Designing a minibinder against a sedge C2 domain

A site built from β-strands and their neighboring loops poses a mixed chemical problem. Exposed nonpolar side chains benefit from being covered, but the polar groups among them give up water when a binder arrives and need new partners. Here the target is a C2 domain-containing protein from Cyperoideae, possibly just one domain of it, and the binder has 69 residues. All structures and binding outcomes below are predictions from computed models, not measurements.

Target sequence: MASCATTAFSYDSNTLEVTIISAEDLRQGRHHVGRGAFVTVQSGQSVASTASGIDDTHGYPLWNERLHINAPPHGGWIQVDVAKRRHGDATNSVHIASVKIPMSDFAYGPIGYKHFLSYRLRDQEGRSNGIVNLCVRRLGGNGEAQFNGEKYTMGYPVAPVGVGYSAYHKY

Starting binder: MSELERLARRAGVERRLGTRSSSAELVGVRAANDDVAIARLRMRDRRSGRSSERRRMIRLEDLRRRAAR

The predicted pose of the binder on its target:
């Protein structure tokens, strides 16, 4: 069980756990994106990326991958970019779509609270291209050690999430 | 039909994910992790009758809460 608690032990305060879950309706030109899409999240010089997603229907990759980056400064945001590796070239990629997620969207609630968020992605010309689904958790200093050695489990506020509110409201 | 699909139908996923212009039919649903599922929907345009497939992320906690009514 290599949980985020092990990684949180090595972090300073203000670390974000960003789980990249899936995307919807991604296109490259008039075609849905095939295999090889991956997601990069960035906050300042802190950068993390997923492996390529699994997609049994083009345009709907599933990553389900946990990433860790430093929190942005107050009033900042994180950058989320979806790219696809070029055919036969693992070091070269084509940008597909991106979004900037303001810290205010996940800077509330107790430490460790899971913010399930969905954002419309846009290409470099500002046109809509797909939606990304993710979860952001703020981790404290040494994570669980700051809460007497237990994960932060103070009762979750039950938010109206899933099909009706926070996951889909933003697009 | 799977337990998750039964929960999604009881939670009203087809009704909630339909739009004024398109009806939604639940084709399948599977858990992506302990917190979320991905619903597969056939969307049918009410005017033209054309259909397309969409996939939507759904919180499992929300499915369970709504289905328990």
């Amino acid at each position: 069980m290599a949980s985020c608690a092990t990684t949180a032990f090595s972090y300073d305060s203000n670390t974000l756990e960003v789980t990249i879950i899936s995307a919807e309706d991604l296109r490259q030109g008039r075609h849905h994106v095939g295999r090889g899409a991956f997601v990069t999240v960035q906050s300042g010089q802190s950068v993390a990326s997923t492996a390529s997603g699994i997609d049994d229907t083009h345009g709907y990759p599933l990553w389900n991958e946990r990433l860790h980056i430093n929190a942005p400064p107050h009033g900042g945001w994180i950058q989320v970019d979806v790219a696809k590796r070029r055919h036969g070239d693992a070091t070269n990629s084509v940008h597909i779509a991106s979004v900037k997620i303001p810290m205010s969207d996940f800077a509330y609630g107790p430490i460790g609270y899971k913010h399930f968020l969905s954002y419309r992605l846009r290409d470099q010309e500002g046109r809509s291209n797909g939606i990304v689904n993710l979860c952001v958790r703020r981790l404290g200093g040494n994570g669980e050690a700051q809460f007497n050695g237990e994960k932060y489990t103070m009762g979750y506020p039950v938010a109206p999430v899933g099909v009706g509110y926070s996951a889909y409201h933003k697009y | 039909m799977s337990e998750l699909e039964r929960l999604a139908r009881r939670a009203g996923v087809e009704r909630r994910l339909g739009t004024r212009s398109s009806s939604a039919e639940l084709v399948g649903v599977r858990a992506a992790n302990d917190d979320v599922a991905i619903a597969r929907l056939r969307m049918r345009d009410r005017r033209s009758g054309r259909s397309s497939e969409r996939r939507r992320m759904i919180r499992l906690e929300d499915l369970r809460r709504r289905a328990a009514r």

In the starting model, binder Ala32 and Asn33, on the first strand, hydrogen-bond to target Asn64. Binder Asp35 pairs with target Lys114, and Val36 rests against target Ile21 and Phe116. The binder's third strand reaches target Tyr60, Thr57, Glu24, Ile21, Asn133, Phe116 and Val161. Each variant is made from the baseline, meaning the best design so far, and compared with it. Changes always refer to binder residues.

1. The predicted effect of Arg54Lys on binding is favorable. On the third strand, arginine only grazes target Tyr60, while lysine keeps the charge and brushes both Tyr60 and Tyr171. The binder shifts, and its Met57 gains a backbone hydrogen bond to target Glu24. The benefit may come from this reseating more than from lysine's own faint contacts. This variant becomes the baseline.

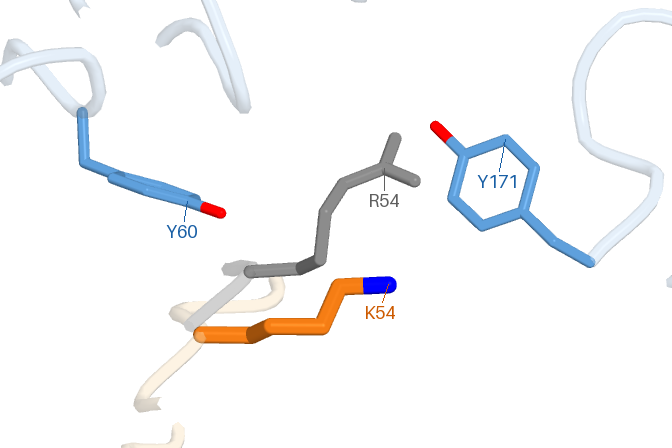
Arg54Lys beside target Tyr60 and Tyr171, with the old side chain in gray, the new one in orange and target residues in blue. Each close-up shows one of several predicted models, with close polar atoms joined by dashes; the text follows the consensus of the predictions, so the two can differ.

2. Relative to the baseline, Asp35Pro + Arg59Tyr + Arg65Asp seems to strongly disfavor complex formation in the model. No reliable placement emerges, so the new contacts are unknown. In the baseline, loop residue Asp35 forms a salt bridge with target Lys114, and both it and Arg59 lie against target Phe116. Proline cannot make that bridge and restricts the backbone, a plausible cost, though the three changes cannot be separated. The baseline stays.

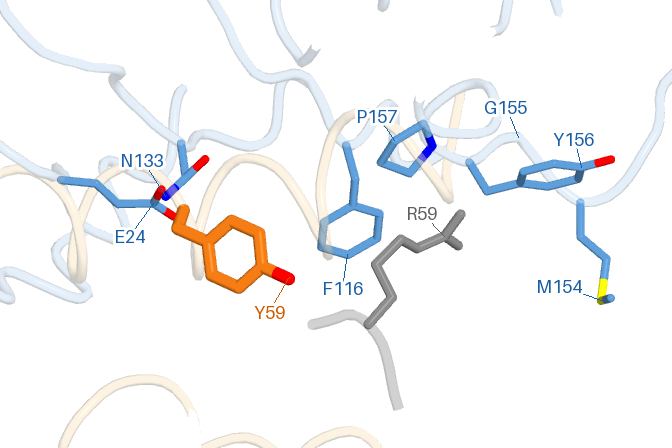
Arg59Tyr overlaid on the earlier pose, with target residues including Glu24, Phe116 and Asn133.

3. Incorporating Val36Leu + Arg55Asp + Met57Val is expected to reduce affinity sharply, and the binder finds no dependable position. Binder Val36 and Met57 both cover target Ile21, so their replacements reshape a shared nonpolar patch. Binder Arg55 pairs with target Asp56, hydrogen-bonds to Thr57 and leans on Tyr60; aspartate would face Asp56 with a like charge. Any of these could contribute, and none is kept.

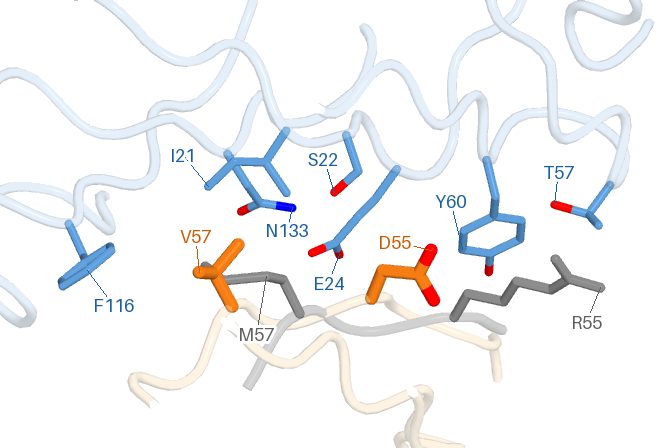
Met57Val and Arg55Asp, with target residues including Ile21, Glu24, Thr57 and Tyr60.

4. The Asp35Arg + Arg65Glu variant may well bind far less tightly than the baseline, according to the prediction. Its placement is unresolved. Arginine at 35 would turn the attraction to target Lys114 into repulsion, consistent with variant 2, which also loses this acid. However, both variants also put an acid at 65, in the third helix, where arginine has no regular target contact. The cause remains open, and the baseline stands.

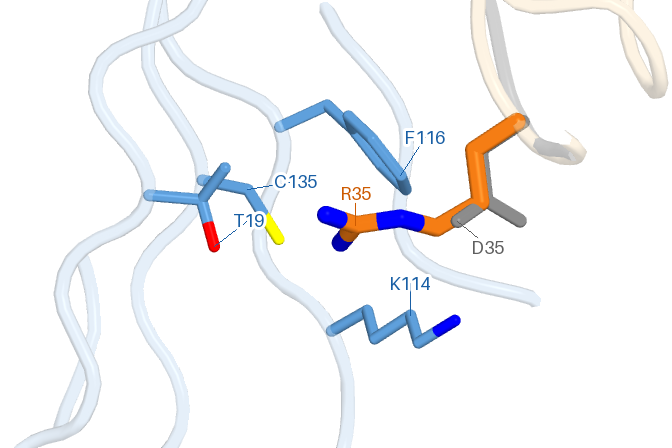
Asp35Arg overlaid on the earlier pose, with target Thr19, Lys114, Phe116 and Cys135.

5. Glu53His probably leaves the binder holding the target less tightly, as modeled. Glutamate and histidine alike only skim target Tyr60 from the third strand. The change removes a negative charge and the binder shifts, but the contacts do not explain the loss. Glu53 is retained.

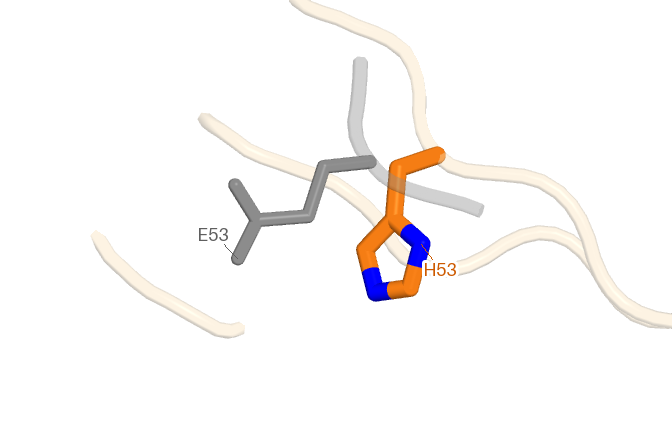
Glu53His, with no target residue close enough to be drawn.

6. The computed effect of Arg16Leu on binding is about neutral. Neither side chain, in the second helix, keeps a contact with the target. The binder moves, adding packing between its Asp35 and target Lys114 and between its Arg55 and target Thr57. Extra contacts evidently need not mean a better design, and the baseline is unchanged.

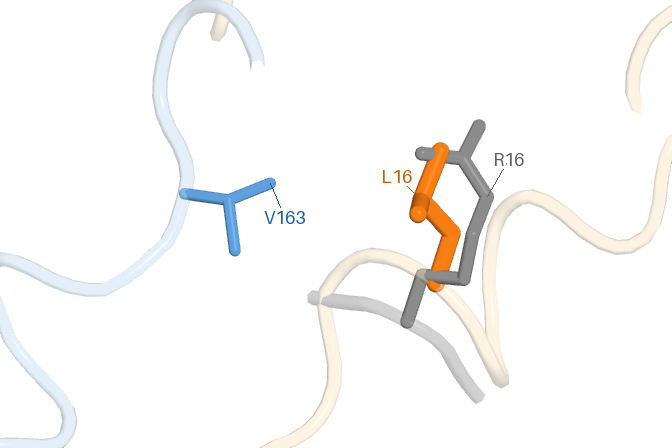
Arg16Leu, shown with target Val163.

7. In the prediction, Asn33Asp + Met57Ser seems to weigh heavily against complex formation. No convincing binding mode remains. Binder Asn33 hydrogen-bonds to and rests on target Asn64, and aspartate lacks its donor group. Serine is probably too small and polar to replace Met57 against target Ile21 and Asn133. As in variant 3, a shorter residue at 57 accompanies a large loss without being isolated. Both changes are dropped.

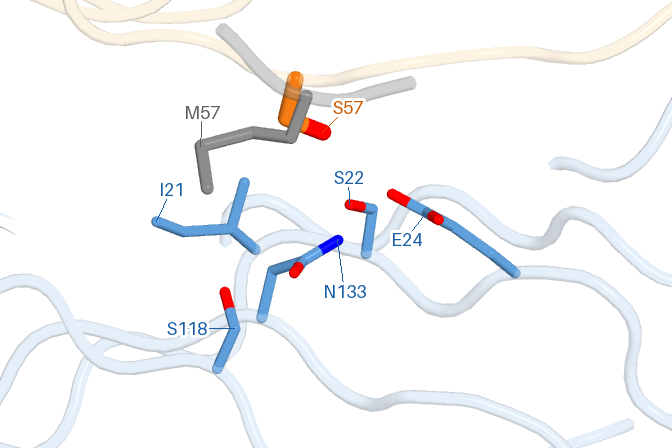
Met57Ser overlaid on the earlier pose, with target Ile21, Ser22, Glu24, Ser118 and Asn133.

8. Incorporating Glu53Arg + Arg56Met + Arg65Val should, by the model, lower affinity greatly. The complex has no trustworthy arrangement. Neutral methionine cannot preserve the salt bridge from binder Arg56 to target Glu24, which offers one explanation. Yet the variant also removes Glu53, whose replacement is unfavorable in variant 5, and again replaces Arg65. It is set aside.

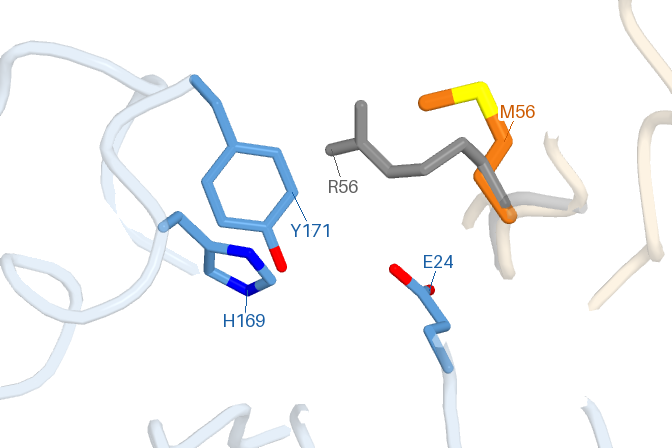
Arg56Met overlaid on the earlier pose, with target Glu24, His169 and Tyr171.

9. Taken as a pair, Ala32Val + Asp62Glu may well give tighter predicted binding than the baseline. Binder Ala32 offers a backbone hydrogen bond to target Asn64. Valine keeps it and adds packing against target Leu62 and Asn64, and its branched shape generally suits a strand. In the third helix, Glu62 just reaches target Val163, where aspartate had no lasting contact. The binder also shifts. The added packing is an attractive explanation, but neither change is tested alone. Both enter the baseline.

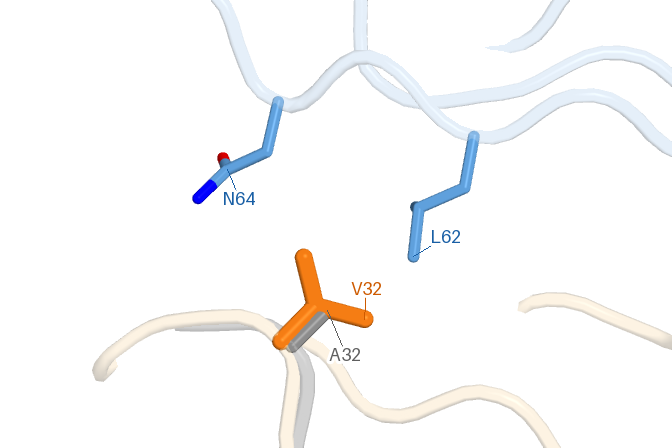
Ala32Val beside target Leu62 and Asn64.

10. Arg59Leu probably leaves the binder attached much less tightly in the model. Binder Arg59, on the third strand, lies against target Phe116; with leucine, the binder cannot be placed reliably. Although leucine is normally a reasonable partner for an aromatic ring, this baseline does not tolerate it, and there are no new contacts to show why. The change is not adopted here.

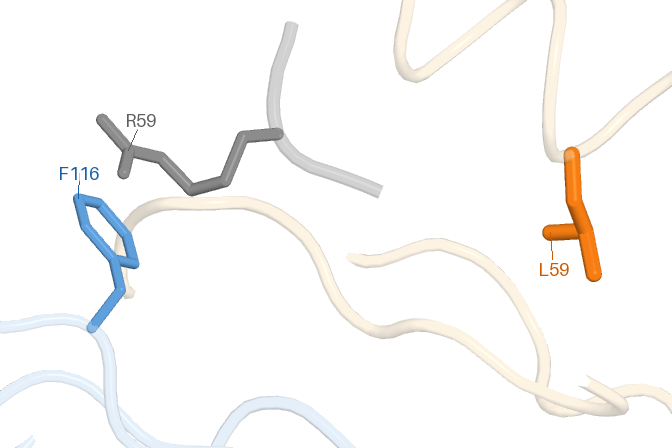
Arg59Leu overlaid on the earlier pose, beside target Phe116.

11. The modeled effect of Arg16Leu + Val27Leu on binding is roughly neutral. Binder Leu16 now grazes target Val161, whereas position 27, on the first strand, makes no consistent contact with either side chain. Nonpolar bulk this far toward the margin appears to add little. The baseline holds.

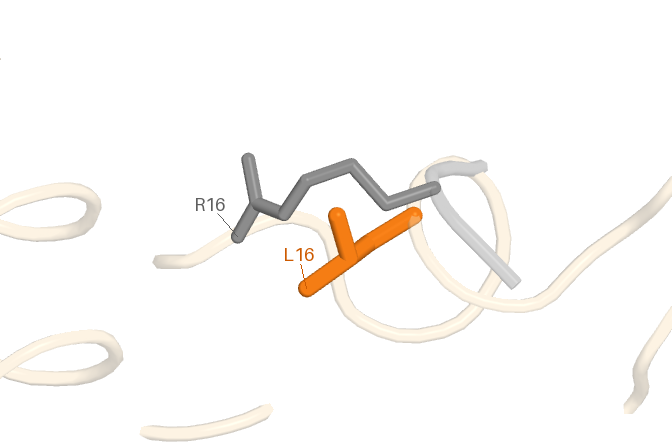
Arg16Leu with the old binder overlaid on the new pose and no target residue close enough to be drawn.

12. Relative to the baseline, Ile58Val seems to leave predicted complex formation essentially unaffected. Isoleucine has no persistent target contact, while valine settles against target Val161. Both are branched, nonpolar residues suited to the third strand, which may explain the tolerance. The new contact brings no clear advantage, so Ile58 stays.

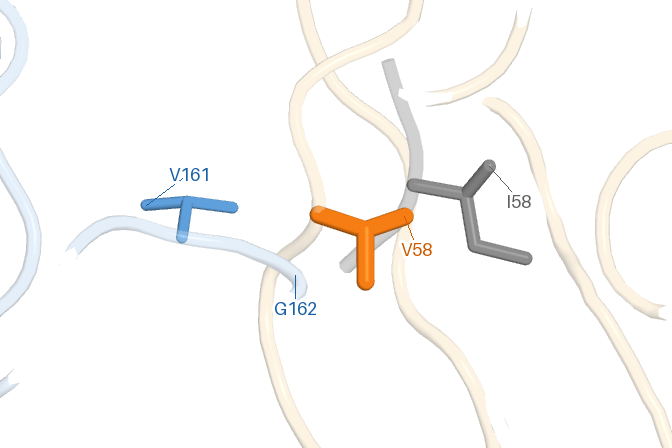
Ile58Val beside target Val161 and Gly162.

13. Incorporating Arg20Glu + Glu25Arg + Val27Leu is predicted to cut affinity substantially. No credible placement is found, although none of the original residues regularly touches the target. Since Leu27 is tolerated in variant 11, suspicion falls on the charge reversals at 20, in a loop, and 25, on the first strand. They might disturb the binder's own fold, but interface contacts cannot settle this. Nothing is carried forward.

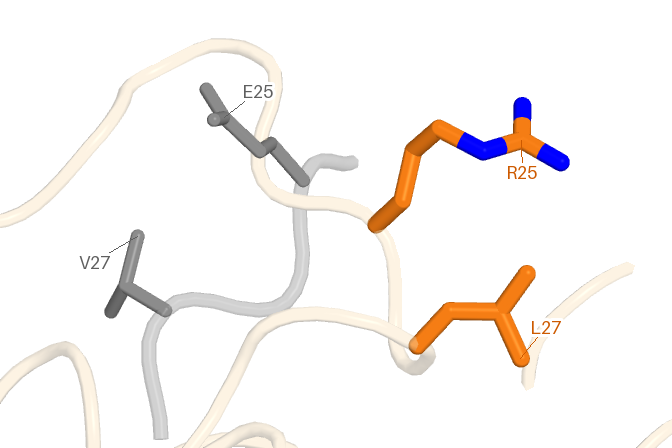
Glu25Arg and Val27Leu overlaid on the earlier pose, with no target residue close enough to be drawn.

14. As a whole, the Arg16Leu + Ala31Pro + Arg59Leu variant may well bind more tightly than the baseline, the model suggests. Binder Leu59 takes over arginine's packing on target Phe116, and binder Arg30 gains contact with target Leu62. Positions 16 and 31 make no sustained contact before or after. Compare variant 10, where Arg59Leu alone is strongly unfavorable: its effect depends on the accompanying changes. Proline may constrain the first strand helpfully, but it is never tested apart from Leu16. All three changes join the baseline.

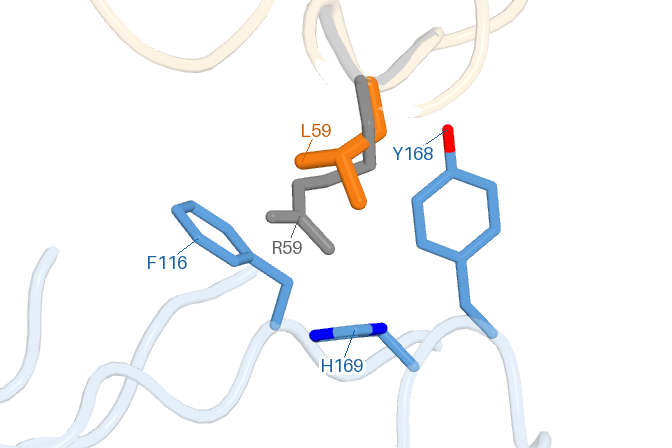
Arg59Leu with target Phe116, Tyr168 and His169.

15. Ser22Ala + Leu60Ile probably leaves modeled binding about as tight as before. These binder positions, on the first strand and third helix respectively, have no stable target contact in either form. Modest substitutions away from the interface appear to be tolerated here, and the baseline is retained.

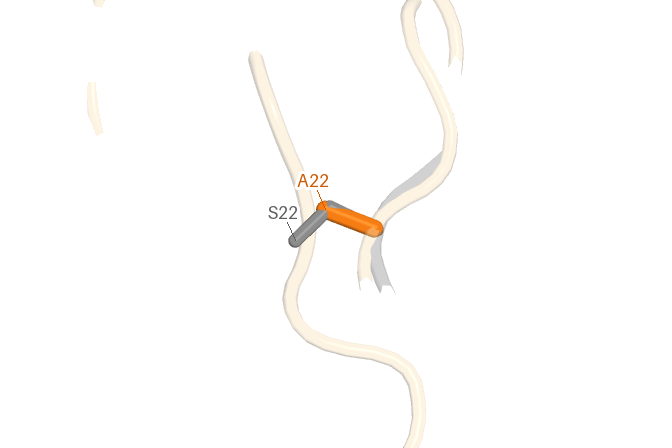
Ser22Ala with the old binder overlaid on the new pose and no target residue close enough to be drawn.

16. The expected effect of Ser23Asp + Asp34Glu + Ile58Val on binding is close to neutral. The longer acid at loop position 34 forms a salt bridge with target Lys114 that aspartate did not, while positions 23 and 58 have no regular contact. That lysine already pairs with binder Asp35 in the baseline, so another partner may offer little. The changes are not kept.

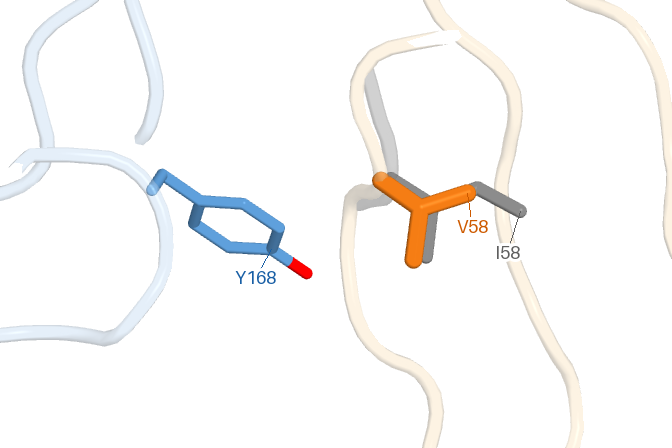
Ile58Val, shown with target Tyr168.

The best design overall is variant 14, which carries Arg16Leu + Ala31Pro + Ala32Val + Arg54Lys + Arg59Leu + Asp62Glu. It is predicted to bind far better than the starting design, with a confidently modeled interface.

Final binder: MSELERLARRAGVERLLGTRSSSAELVGVRPVNDDVAIARLRMRDRRSGRSSEKRRMILLEELRRRAAR

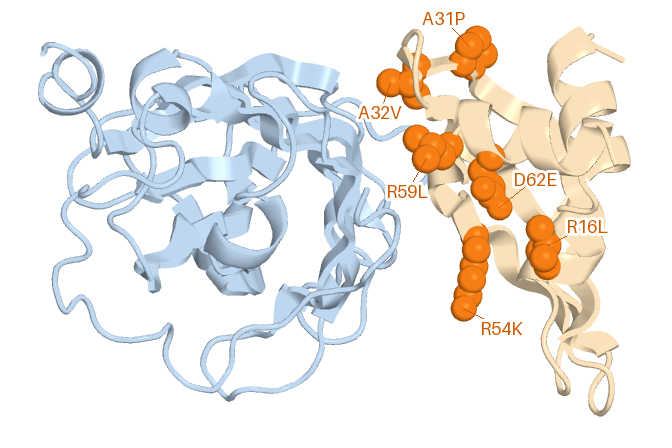
The whole final complex, with the target in pale blue, the binder in pale orange and side chains that differ from the start as orange spheres.

The predictions favor nonpolar packing supported by matched polar partners. On the binder's first strand, Arg30 and a small, branched Val32 cover target Leu62, while the Val32 backbone and the Asn33 amide hydrogen-bond to target Asn64. Nonpolar Val36 and the long, flexible Met57 cover target Ile21, with Met57 also meeting Asn133 and bonding through its backbone to Glu24. Target Phe116 is covered by binder Asp35, Val36 and residue 59, where leucine is favored only in company with Leu16 and Pro31.

The favored charges are an acid at binder 35 for target Lys114, and arginines at binder 55 and 56 for target Asp56 and Glu24 respectively. Arg55 also engages target Thr57 and Tyr60. Nearby, the models prefer lysine to arginine at binder 54 and glutamate to histidine at 53.

The predictions argue against removing or reversing the paired charges, shortening Met57, replacing Arg65, or reversing the charges at binder 20 and 25 together, although each warning rests on variants with several changes. They give little reason to add contacts at the margins, such as with target Val161, and they favor judging each substitution in the sequence that will actually carry it.